The starting design is a 65-residue minibinder that sits with its first helix, and the loop leading into it, along the target, while the end of its third helix touches a neighboring patch. The target is the hydrogenase maturation factor HypA from Chloroflexota, and the sequence shown may be only one of its domains. Everything here is computed, not measured: models generated the interfaces, and the effects on binding were predicted by scoring them.

Target sequence: MDGGTLKLMHEHALTQTLLELALKNAEGKRIVAVNLLLGEFSDERPEAIQFHWENISKGTQAEGAQLLFRPAQAEMKCLDCEAVFHPKDEEAECPNCKGYRVKLLSGDDVRLESIDVE

Starting design: QAFFYKFFKKKDKLFLRIMEKLYKKLKKKGKLNKALKEVAARFLERLEKGESPEEEFEEFLELVQ

Modelled complex:
């Protein structure tokens, strides 16, 4: 399986997860908009998610819903001093202790923020 | 190495930048032991193969502690 095929399967699976979550939260109501947070370190493309959404949402309460993407800053945690911070200019130096023993808490995915229902 | 940063996934680029800074700092302090070097080598091998290096990144962070 080459990299292009694997990426397409990943984007489809991600979109399926978002749809399932949106439908669960709608509790049977018709979804008119889906607000998504796009992490700054995510490689997910809005147009690919939109494409898969249009296909898999047919026949569901989410068919025809507008997808709205909002950028989200990443959060890092320093493992030495416990500081939580937003990385600057793609560098992840801890602003408190100046160390690099840091990990990513969020900002590498696409998450459901909210839905607008009728 | 740095040559191909623009072709990596954004998350993997972030991990690589952190690894480069941490590795350099540990080397300057004389704290770069054999285990750390081996994990860093596996980290780079993952990137070269187009695989996620996230597990090796986390392992490296744990070993520094």
């Amino acid at each position: 399986m080459d990299g292009g095929t694997l990426k397409l399967m990943h984007e489809h699976a991600l979109t399926q997860t978002l749809l399932e979550l949106a439908l669960k939260n709608a509790e049977g109501k018709r979804i008119v908009a889906v607000n998504l947070l796009l992490g700054e370190f995510s490689d997910e493309r809005p147009e690919a998610i939109q494409f898969h959404w249009e296909n898999i949402s047919k026949g569901t309460q989410a068919e025809g819903a507008q997808l709205l993407f909002r950028p989200a800053q990443a959060e890092m945690k320093c493992l030495d001093c416990e500081a939580v911070f937003h990385p600057k200019d793609e560098e992840a130096e801890c602003p408190n202790c100046k160390g690099y023993r840091v990990k990513l808490l969020s900002g590498d995915d696409v998450r459901l923020e909210s839905i607008d229902v009728e | 190495q740095a040559f191909f940063y623009k072709f990596f996934k954004k998350k993997d680029k972030l991990f690589l930048r952190i690894m480069e800074k941490l590795y350099k700092k540990l080397k300057k302090k004389g704290k770069l032991n054999k285990a750390l070097k081996e994990v860093a080598a596996r980290f780079l091998e993952r990137l070269e193969k187009g695989e996620s290096p996230e597990e090796e990144f986390e392992e490296f962070l744990e070993l520094v502690q």

Consider how the binder sits. From helix 1, Leu14 packs on the target's Phe41, Met76 and Leu104, and Ile18 on its Ala92 and Val102. Lys11 forms a salt bridge with the target's Asp108 and Arg17 one with its Glu90, while Lys21 and Leu22 lie against its Tyr100. From helix 3, Leu61 and Val64 pack on the target's Arg101. In each trial we make one or two substitutions in the parent, meaning the best design so far, which for now is the starting design.

Problem: Ile18, in the middle of helix 1, packs on the target's Ala92 and Val102. Is the Ile18→Trp variant predicted to bind the target worse?

Solution: Yes, far worse, so the parent stays. The model no longer places residue 18 with confidence, so there are no new contacts to read. Perhaps the much larger tryptophan is simply too big for a place that isoleucine fills.

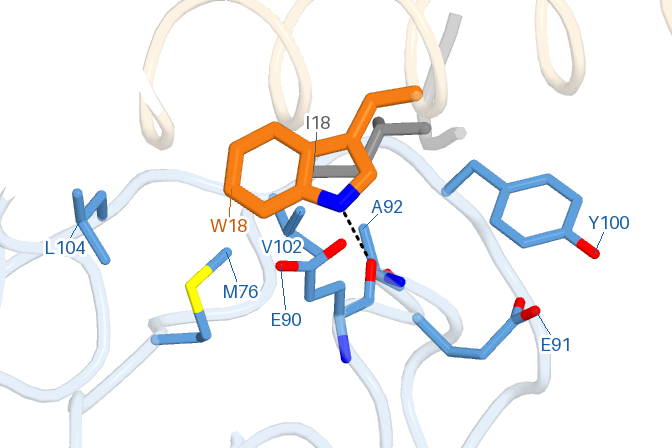
Ile18→Trp, with the old side chain in gray, the new one in orange and target residues including Ala92, Tyr100 and Val102 in blue. Only one of the repeated predictions is pictured each time, with dashes for its possible hydrogen bonds; the text goes by what most predictions agree on, which may be fewer bonds.

Problem: Lys10, early in helix 1, packs on the target's Phe41 and Asp43, and its backbone hydrogen-bonds to Asp43. Gln65, the last residue, packs on the target's Arg101. Is the target predicted to be bound less tightly after Lys10→Asn and Gln65→Glu together?

Solution: Yes, far less tightly, and the parent is kept. Neither new residue is placed confidently. Losing a positive charge beside the acidic Asp43 may contribute, but the pair was made together, so neither substitution can be blamed alone.

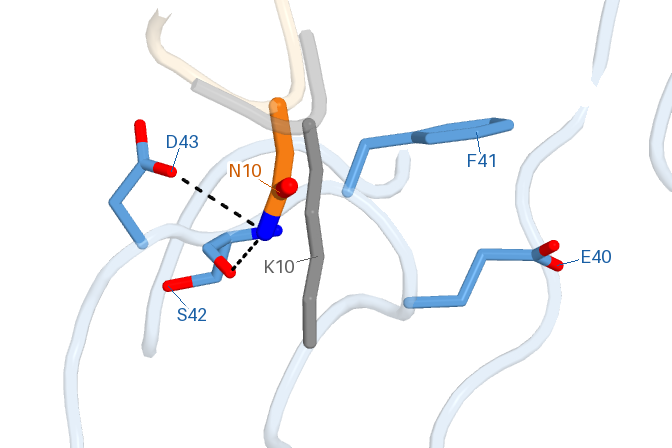
Lys10→Asn beside the target's Glu40, Phe41, Ser42 and Asp43.

Problem: Lys11 has its salt bridge with the target's Asp108, and Leu14, one turn along helix 1, packs on Phe41, Met76 and Leu104. What is the predicted effect of Lys11→Arg with Leu14→Met on binding to the target?

Solution: Negative; the parent stands. Yet the listed contacts are identical before and after: Arg11 keeps the salt bridge, and Met14 touches the same three target residues. The contacts therefore don't explain the loss, nor say which substitution causes it.

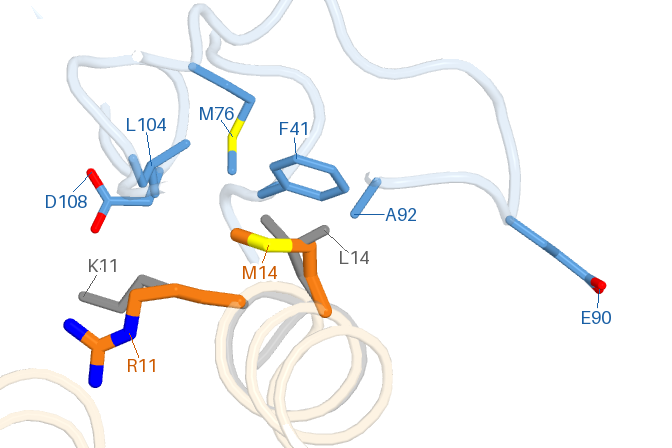
Lys11→Arg and Leu14→Met near the target's Phe41, Met76, Leu104 and Asp108.

Problem: Lys13, also on helix 1, has no lasting contact with the target. Would ordering Lys13→Arg be expected to give a better binder than the parent?

Solution: No, an equivalent binder by prediction, so the parent is unchanged. Arg13 finds no lasting contact either. Swapping one positive side chain for another where neither reaches the target plausibly changes little.

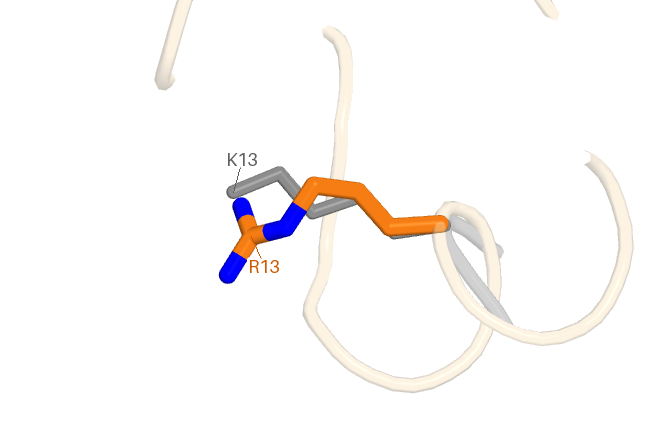
Lys13→Arg, with no target residue close enough to be drawn.

Problem: Leu22, further along helix 1, packs on the target's Tyr100. Would Leu22→Phe leave the binder binding the target any differently from the parent, by prediction?

Solution: Yes, far more weakly, and the parent remains. Phe22 has no confident placement. Two aromatic rings might seem natural partners, but the bulkier phenylalanine perhaps doesn't fit where leucine does.

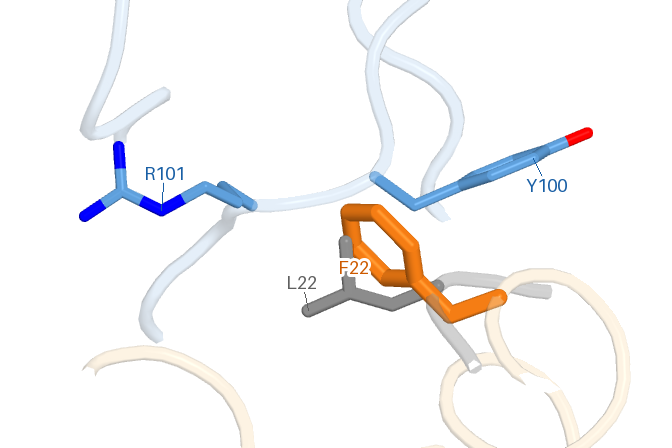
Leu22→Phe near the target's Tyr100 and Arg101.

Problem: Val64, near the end of helix 3, packs on the target's Arg101. Is the Val64→Glu variant predicted to bind the target worse?

Solution: Yes, far worse; the parent is retained. This is instructive, because Glu64 still packs on Arg101 and adds a salt bridge to it. An attractive charge pair is evidently no guarantee of a better score. Possibly this spot favors a nonpolar side chain over a charged one.

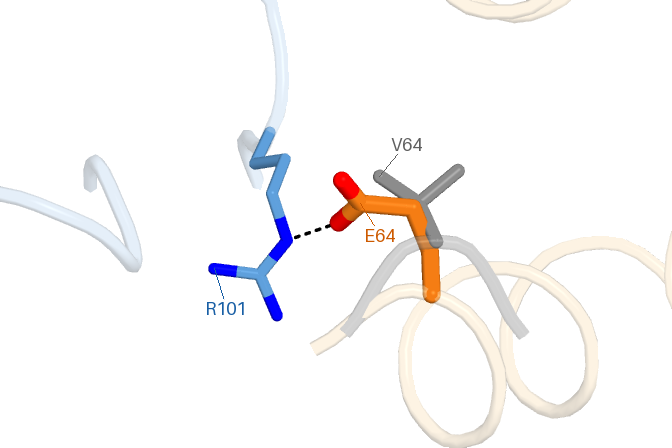
Val64→Glu beside the target's Arg101.

Problem: Phe57, on helix 3, only grazes the target's Val102. Is the target predicted to be bound less tightly after Phe57→Tyr?

Solution: No, more tightly, and the Tyr57 design becomes the parent. Tyr57 forms a hydrogen bond to the backbone of Val102. The likely reason is that added hydroxyl, which gives an aromatic side chain a polar partner. Elsewhere, Ile18 now also packs on the target's Tyr100, while Leu14 leaves Leu104.

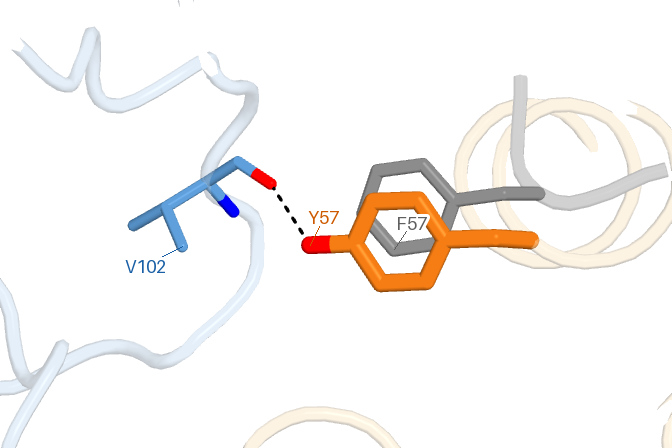
Phe57→Tyr beside the target's Val102.

Problem: Arg17, on helix 1, has its salt bridge with the target's Glu90, and its neighbor Ile18 packs on Ala92, Tyr100 and Val102. What is the predicted effect of Arg17→Phe with Ile18→Leu?

Solution: Neutral, so the parent carries on. Phe17 gives up the salt bridge and packs on Glu91, Ala92 and Tyr100 instead; Leu18 keeps all three of its contacts. Nonpolar packing may roughly repay the lost charge pair, though contacts also shift elsewhere, including the loss of Leu61's backbone hydrogen bond to Arg101.

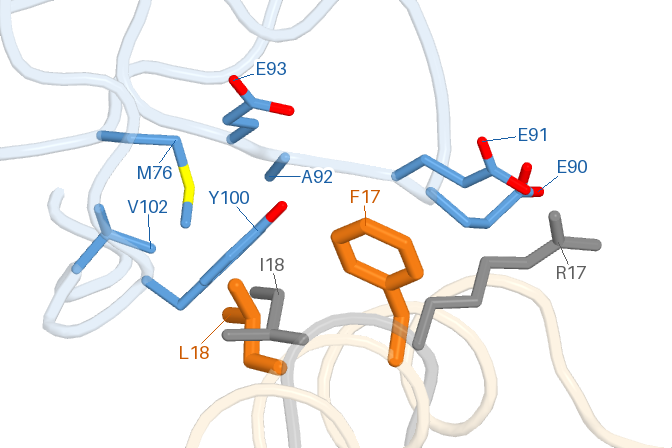
Arg17→Phe and Ile18→Leu near the target's Glu90, Glu91, Ala92, Tyr100 and Val102.

Problem: Now Arg17→Phe is paired with Lys13→Arg, one turn earlier on the helix. Would ordering this double variant be expected to give a better binder than the parent?

Solution: No, a worse binder by prediction, and the parent stays. Arg13 picks up a salt bridge with the target's Glu90, but Phe17 packs only on Glu90 and Glu91. It misses Ala92 and Tyr100, the less polar surroundings it reached in the previous trial, which may be why the pair falls short.

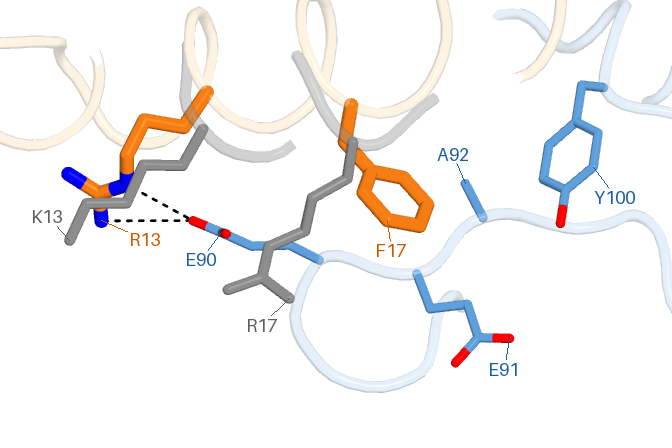
Lys13→Arg and Arg17→Phe near the target's Glu90, Glu91, Ala92 and Tyr100.

Problem: Return to Lys10, packed on the target's Phe41 and Asp43. Would Lys10→Arg leave the binder binding the target any differently from the parent, by prediction?

Solution: Yes, more weakly, so the parent is kept. On paper Arg10 gains: a hydrogen bond to the backbone of Glu40, and salt bridges with Glu40 and Glu90. But Arg17 is already paired with Glu90, and two like charges crowding one partner may be the cost.

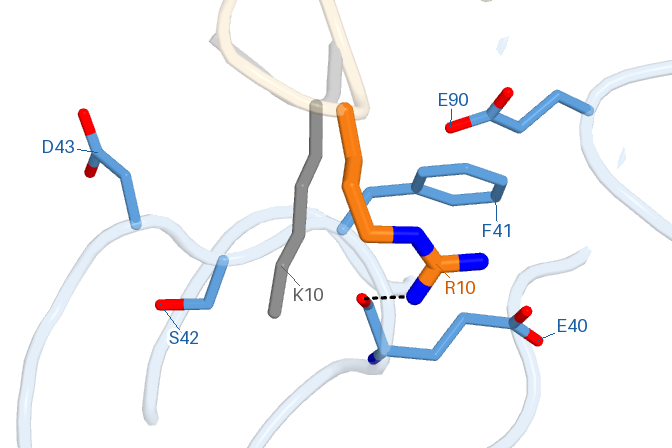
Lys10→Arg near the target's Glu40, Phe41, Asp43 and Glu90.

Problem: Lys11 holds its salt bridge with the target's Asp108, and Lys25, late in helix 1, just brushes Lys98 and Gly99. Is the variant with Lys11→His and Lys25→His predicted to bind the target worse?

Solution: Yes, far worse; the parent remains. His11 keeps a hydrogen bond to Asp108 but loses the salt bridge and the packing on Leu104, while His25 gains packing on Tyr100. Histidine's weaker positive charge may suit Asp108 less well, though the two substitutions can't be separated here.

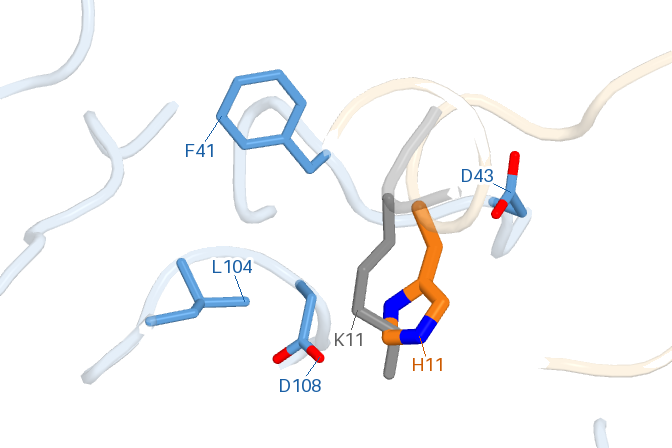
Lys11→His near the target's Phe41, Asp43, Leu104 and Asp108.

Problem: Ile18→Leu comes back, this time with Lys27→Glu, at a helix 1 position without lasting target contact. Is the target predicted to be bound less tightly?

Solution: Yes, far less tightly, and the parent is unchanged. Leu18 now packs on Met76 and Ala92, having lost Tyr100 and Val102, while Glu27 touches nothing lasting. The lost packing may matter, but the drop can't be assigned to either substitution.

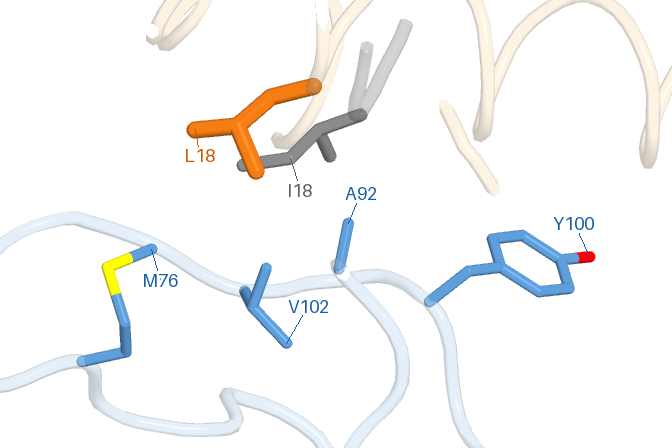
Ile18→Leu near the target's Met76, Ala92, Tyr100 and Val102.

Problem: Lys13→Arg was tried alone before Tyr57 was in place. What is its predicted effect in the present parent?

Solution: Neutral again, and the parent stays. This time Arg13 does form a salt bridge with the target's Glu90. Since Arg17 already pairs with that same residue, a second positive partner perhaps adds little.

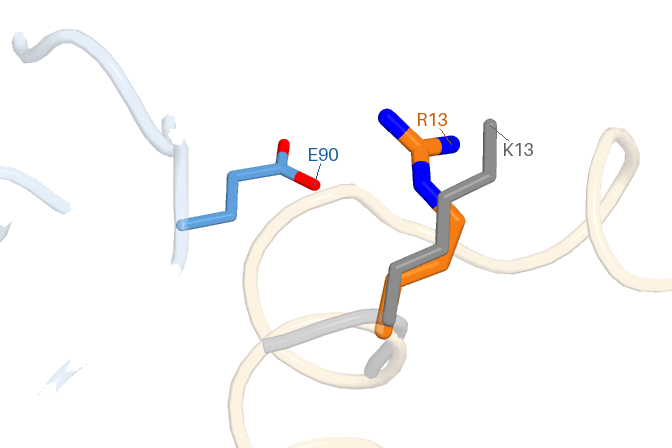
Lys13→Arg beside the target's Glu90.

Problem: Lys10→Arg and Arg17→Phe have each appeared before, but never together. Would ordering the double variant be expected to give a better binder than the parent?

Solution: Yes, a better binder by prediction, and it becomes the parent. Arg10 hydrogen-bonds to the backbone of Glu40, packs on Phe41 and forms a salt bridge with Glu90. Phe17 packs on Glu91, Ala92 and Tyr100. A plausible reading is that removing Arg17's charge leaves Glu90 free for Arg10, which did worse with Arg17 present.

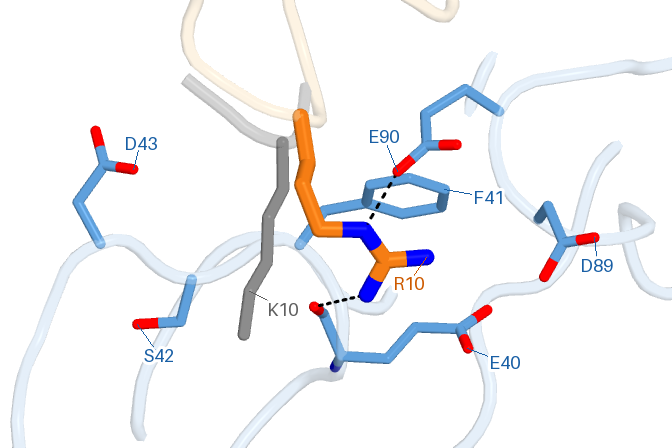
Lys10→Arg and Arg17→Phe near the target's Glu40, Phe41, Asp43 and Glu90.

Problem: Tyr5 lies in the loop before helix 1, without lasting target contact. Would Tyr5→Pro leave the binder binding the target any differently from the parent, by prediction?

Solution: No, essentially no differently, so the parent is kept. Pro5 makes no lasting contact either, which fits a position that plays little direct part in the interface.

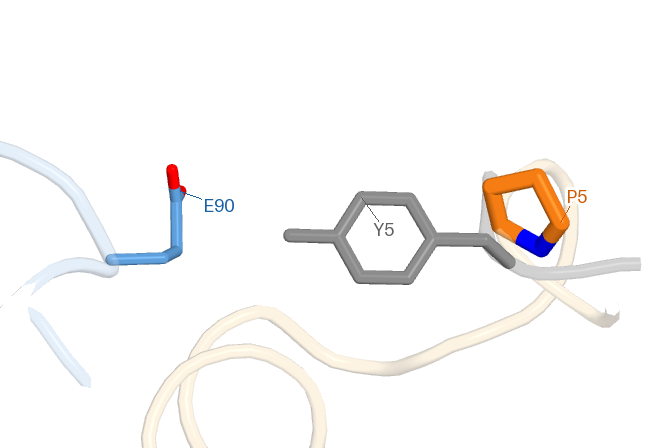
Tyr5→Pro, with the target's Glu90 drawn.

Problem: Arg10 now links the target's Glu40, Phe41 and Glu90. Is the Arg10→Ile variant predicted to bind the target worse?

Solution: Yes, far worse; the parent stands. Ile10 still packs on Phe41, and on Asp43, but the salt bridge with Glu90 and the hydrogen bond to Glu40 are gone. Isoleucine has no charge to offer these acidic residues, the likeliest reason for the loss.

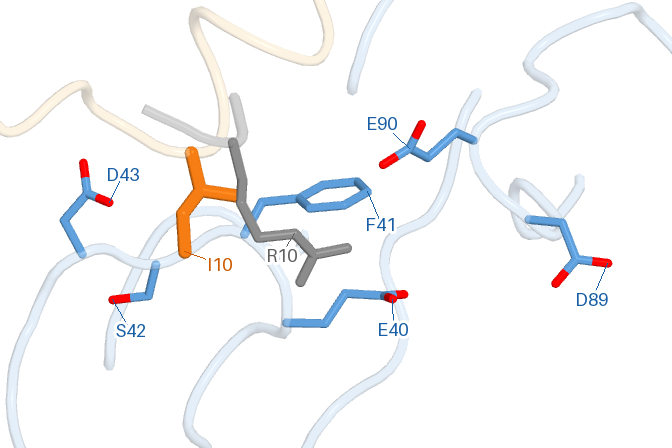
Arg10→Ile near the target's Glu40, Phe41, Asp43 and Glu90.

Problem: Next, Arg10→Phe is joined by Lys13→Asn, where Lys13 now packs on the target's Glu90. Is the target predicted to be bound less tightly?

Solution: Yes, far less tightly, and the parent remains. Neither new residue is confidently placed. Both substitutions remove a positive charge near Glu90, which may hurt, but their shares can't be told apart.

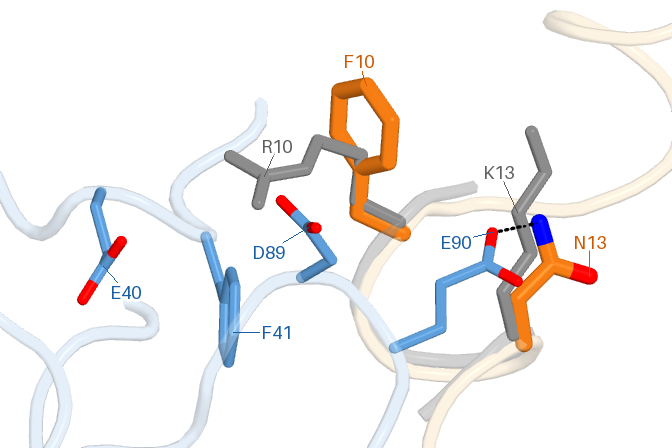
Arg10→Phe and Lys13→Asn near the target's Glu40, Phe41, Asp89 and Glu90.

Problem: Lys25 still just brushes the target's Lys98 and Gly99. What is the predicted effect of Lys25→Glu?

Solution: Neutral; the parent carries on. Glu25 makes no lasting contact, so even a reversed charge seems to matter little at this edge.

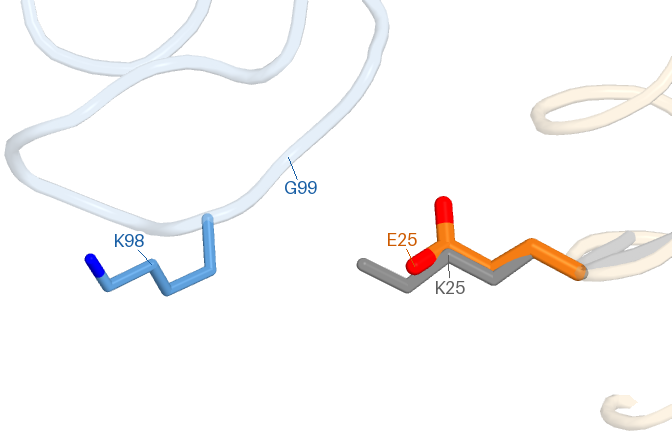
Lys25→Glu near the target's Lys98 and Gly99.

Problem: Phe17 packs on the target's Glu91, Ala92 and Tyr100, and Glu54, on helix 3, sits near the like-charged Asp108. Would ordering Phe17→Leu with Glu54→Phe be expected to give a better binder than the parent?

Solution: No, a far worse binder by prediction, so the parent stays. Leu17 packs on Glu90 and Ala92 but loses Tyr100, and Arg10 loses its salt bridge with Glu90. Phe54 removes the like charge without gaining a lasting contact. Losing the aromatic ring at 17 may matter, but the pair leaves that unproven.

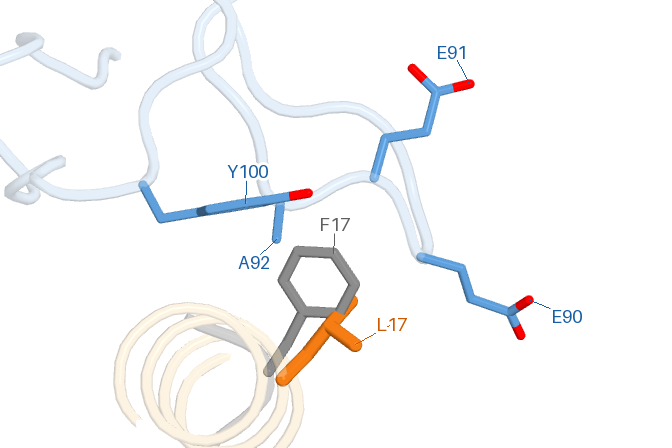
Phe17→Leu near the target's Glu90, Glu91, Ala92 and Tyr100.

The best design is therefore the parent from the Lys10→Arg and Arg17→Phe trial, which also carries Phe57→Tyr. It is predicted to bind far better than the starting design.

Final design: QAFFYKFFKRKDKLFLFIMEKLYKKLKKKGKLNKALKEVAARFLERLEKGESPEEEYEEFLELVQ

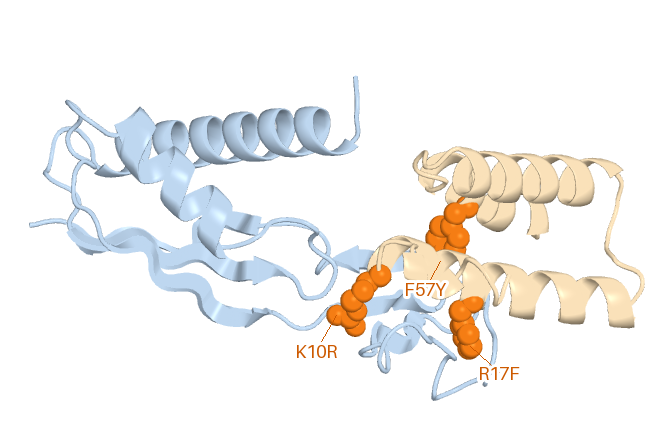
The whole final complex, target in pale blue and binder in pale orange, with the side chains that differ from the start as orange spheres.

So what does this target want from a binder? The predictions favor a first helix that matches its acidic rim. Position 10 does best as arginine, reaching Glu40 and Glu90, but only when position 17 is not also arginine; asparagine, isoleucine and phenylalanine all fared badly there, two of them in pairs. Position 11 favors lysine facing Asp108, although its alternatives were tested only in pairs. Position 13 tolerates lysine or arginine.

Beside that rim, the predictions favor nonpolar side chains of the right size. Phenylalanine at 17 looks useful when it reaches Ala92 and Tyr100 and Arg10 takes over Glu90. Isoleucine at 18 and leucine at 22 should not be enlarged, and leucine at 18 gave mixed results in pairs. On helix 3, tyrosine at 57 suits the backbone of Val102, and valine at 64 is preferred to glutamate against Arg101. What to avoid, then, is oversized side chains in the packed middle, the loss of positive charge near Glu90, and the assumption that one more salt bridge must help.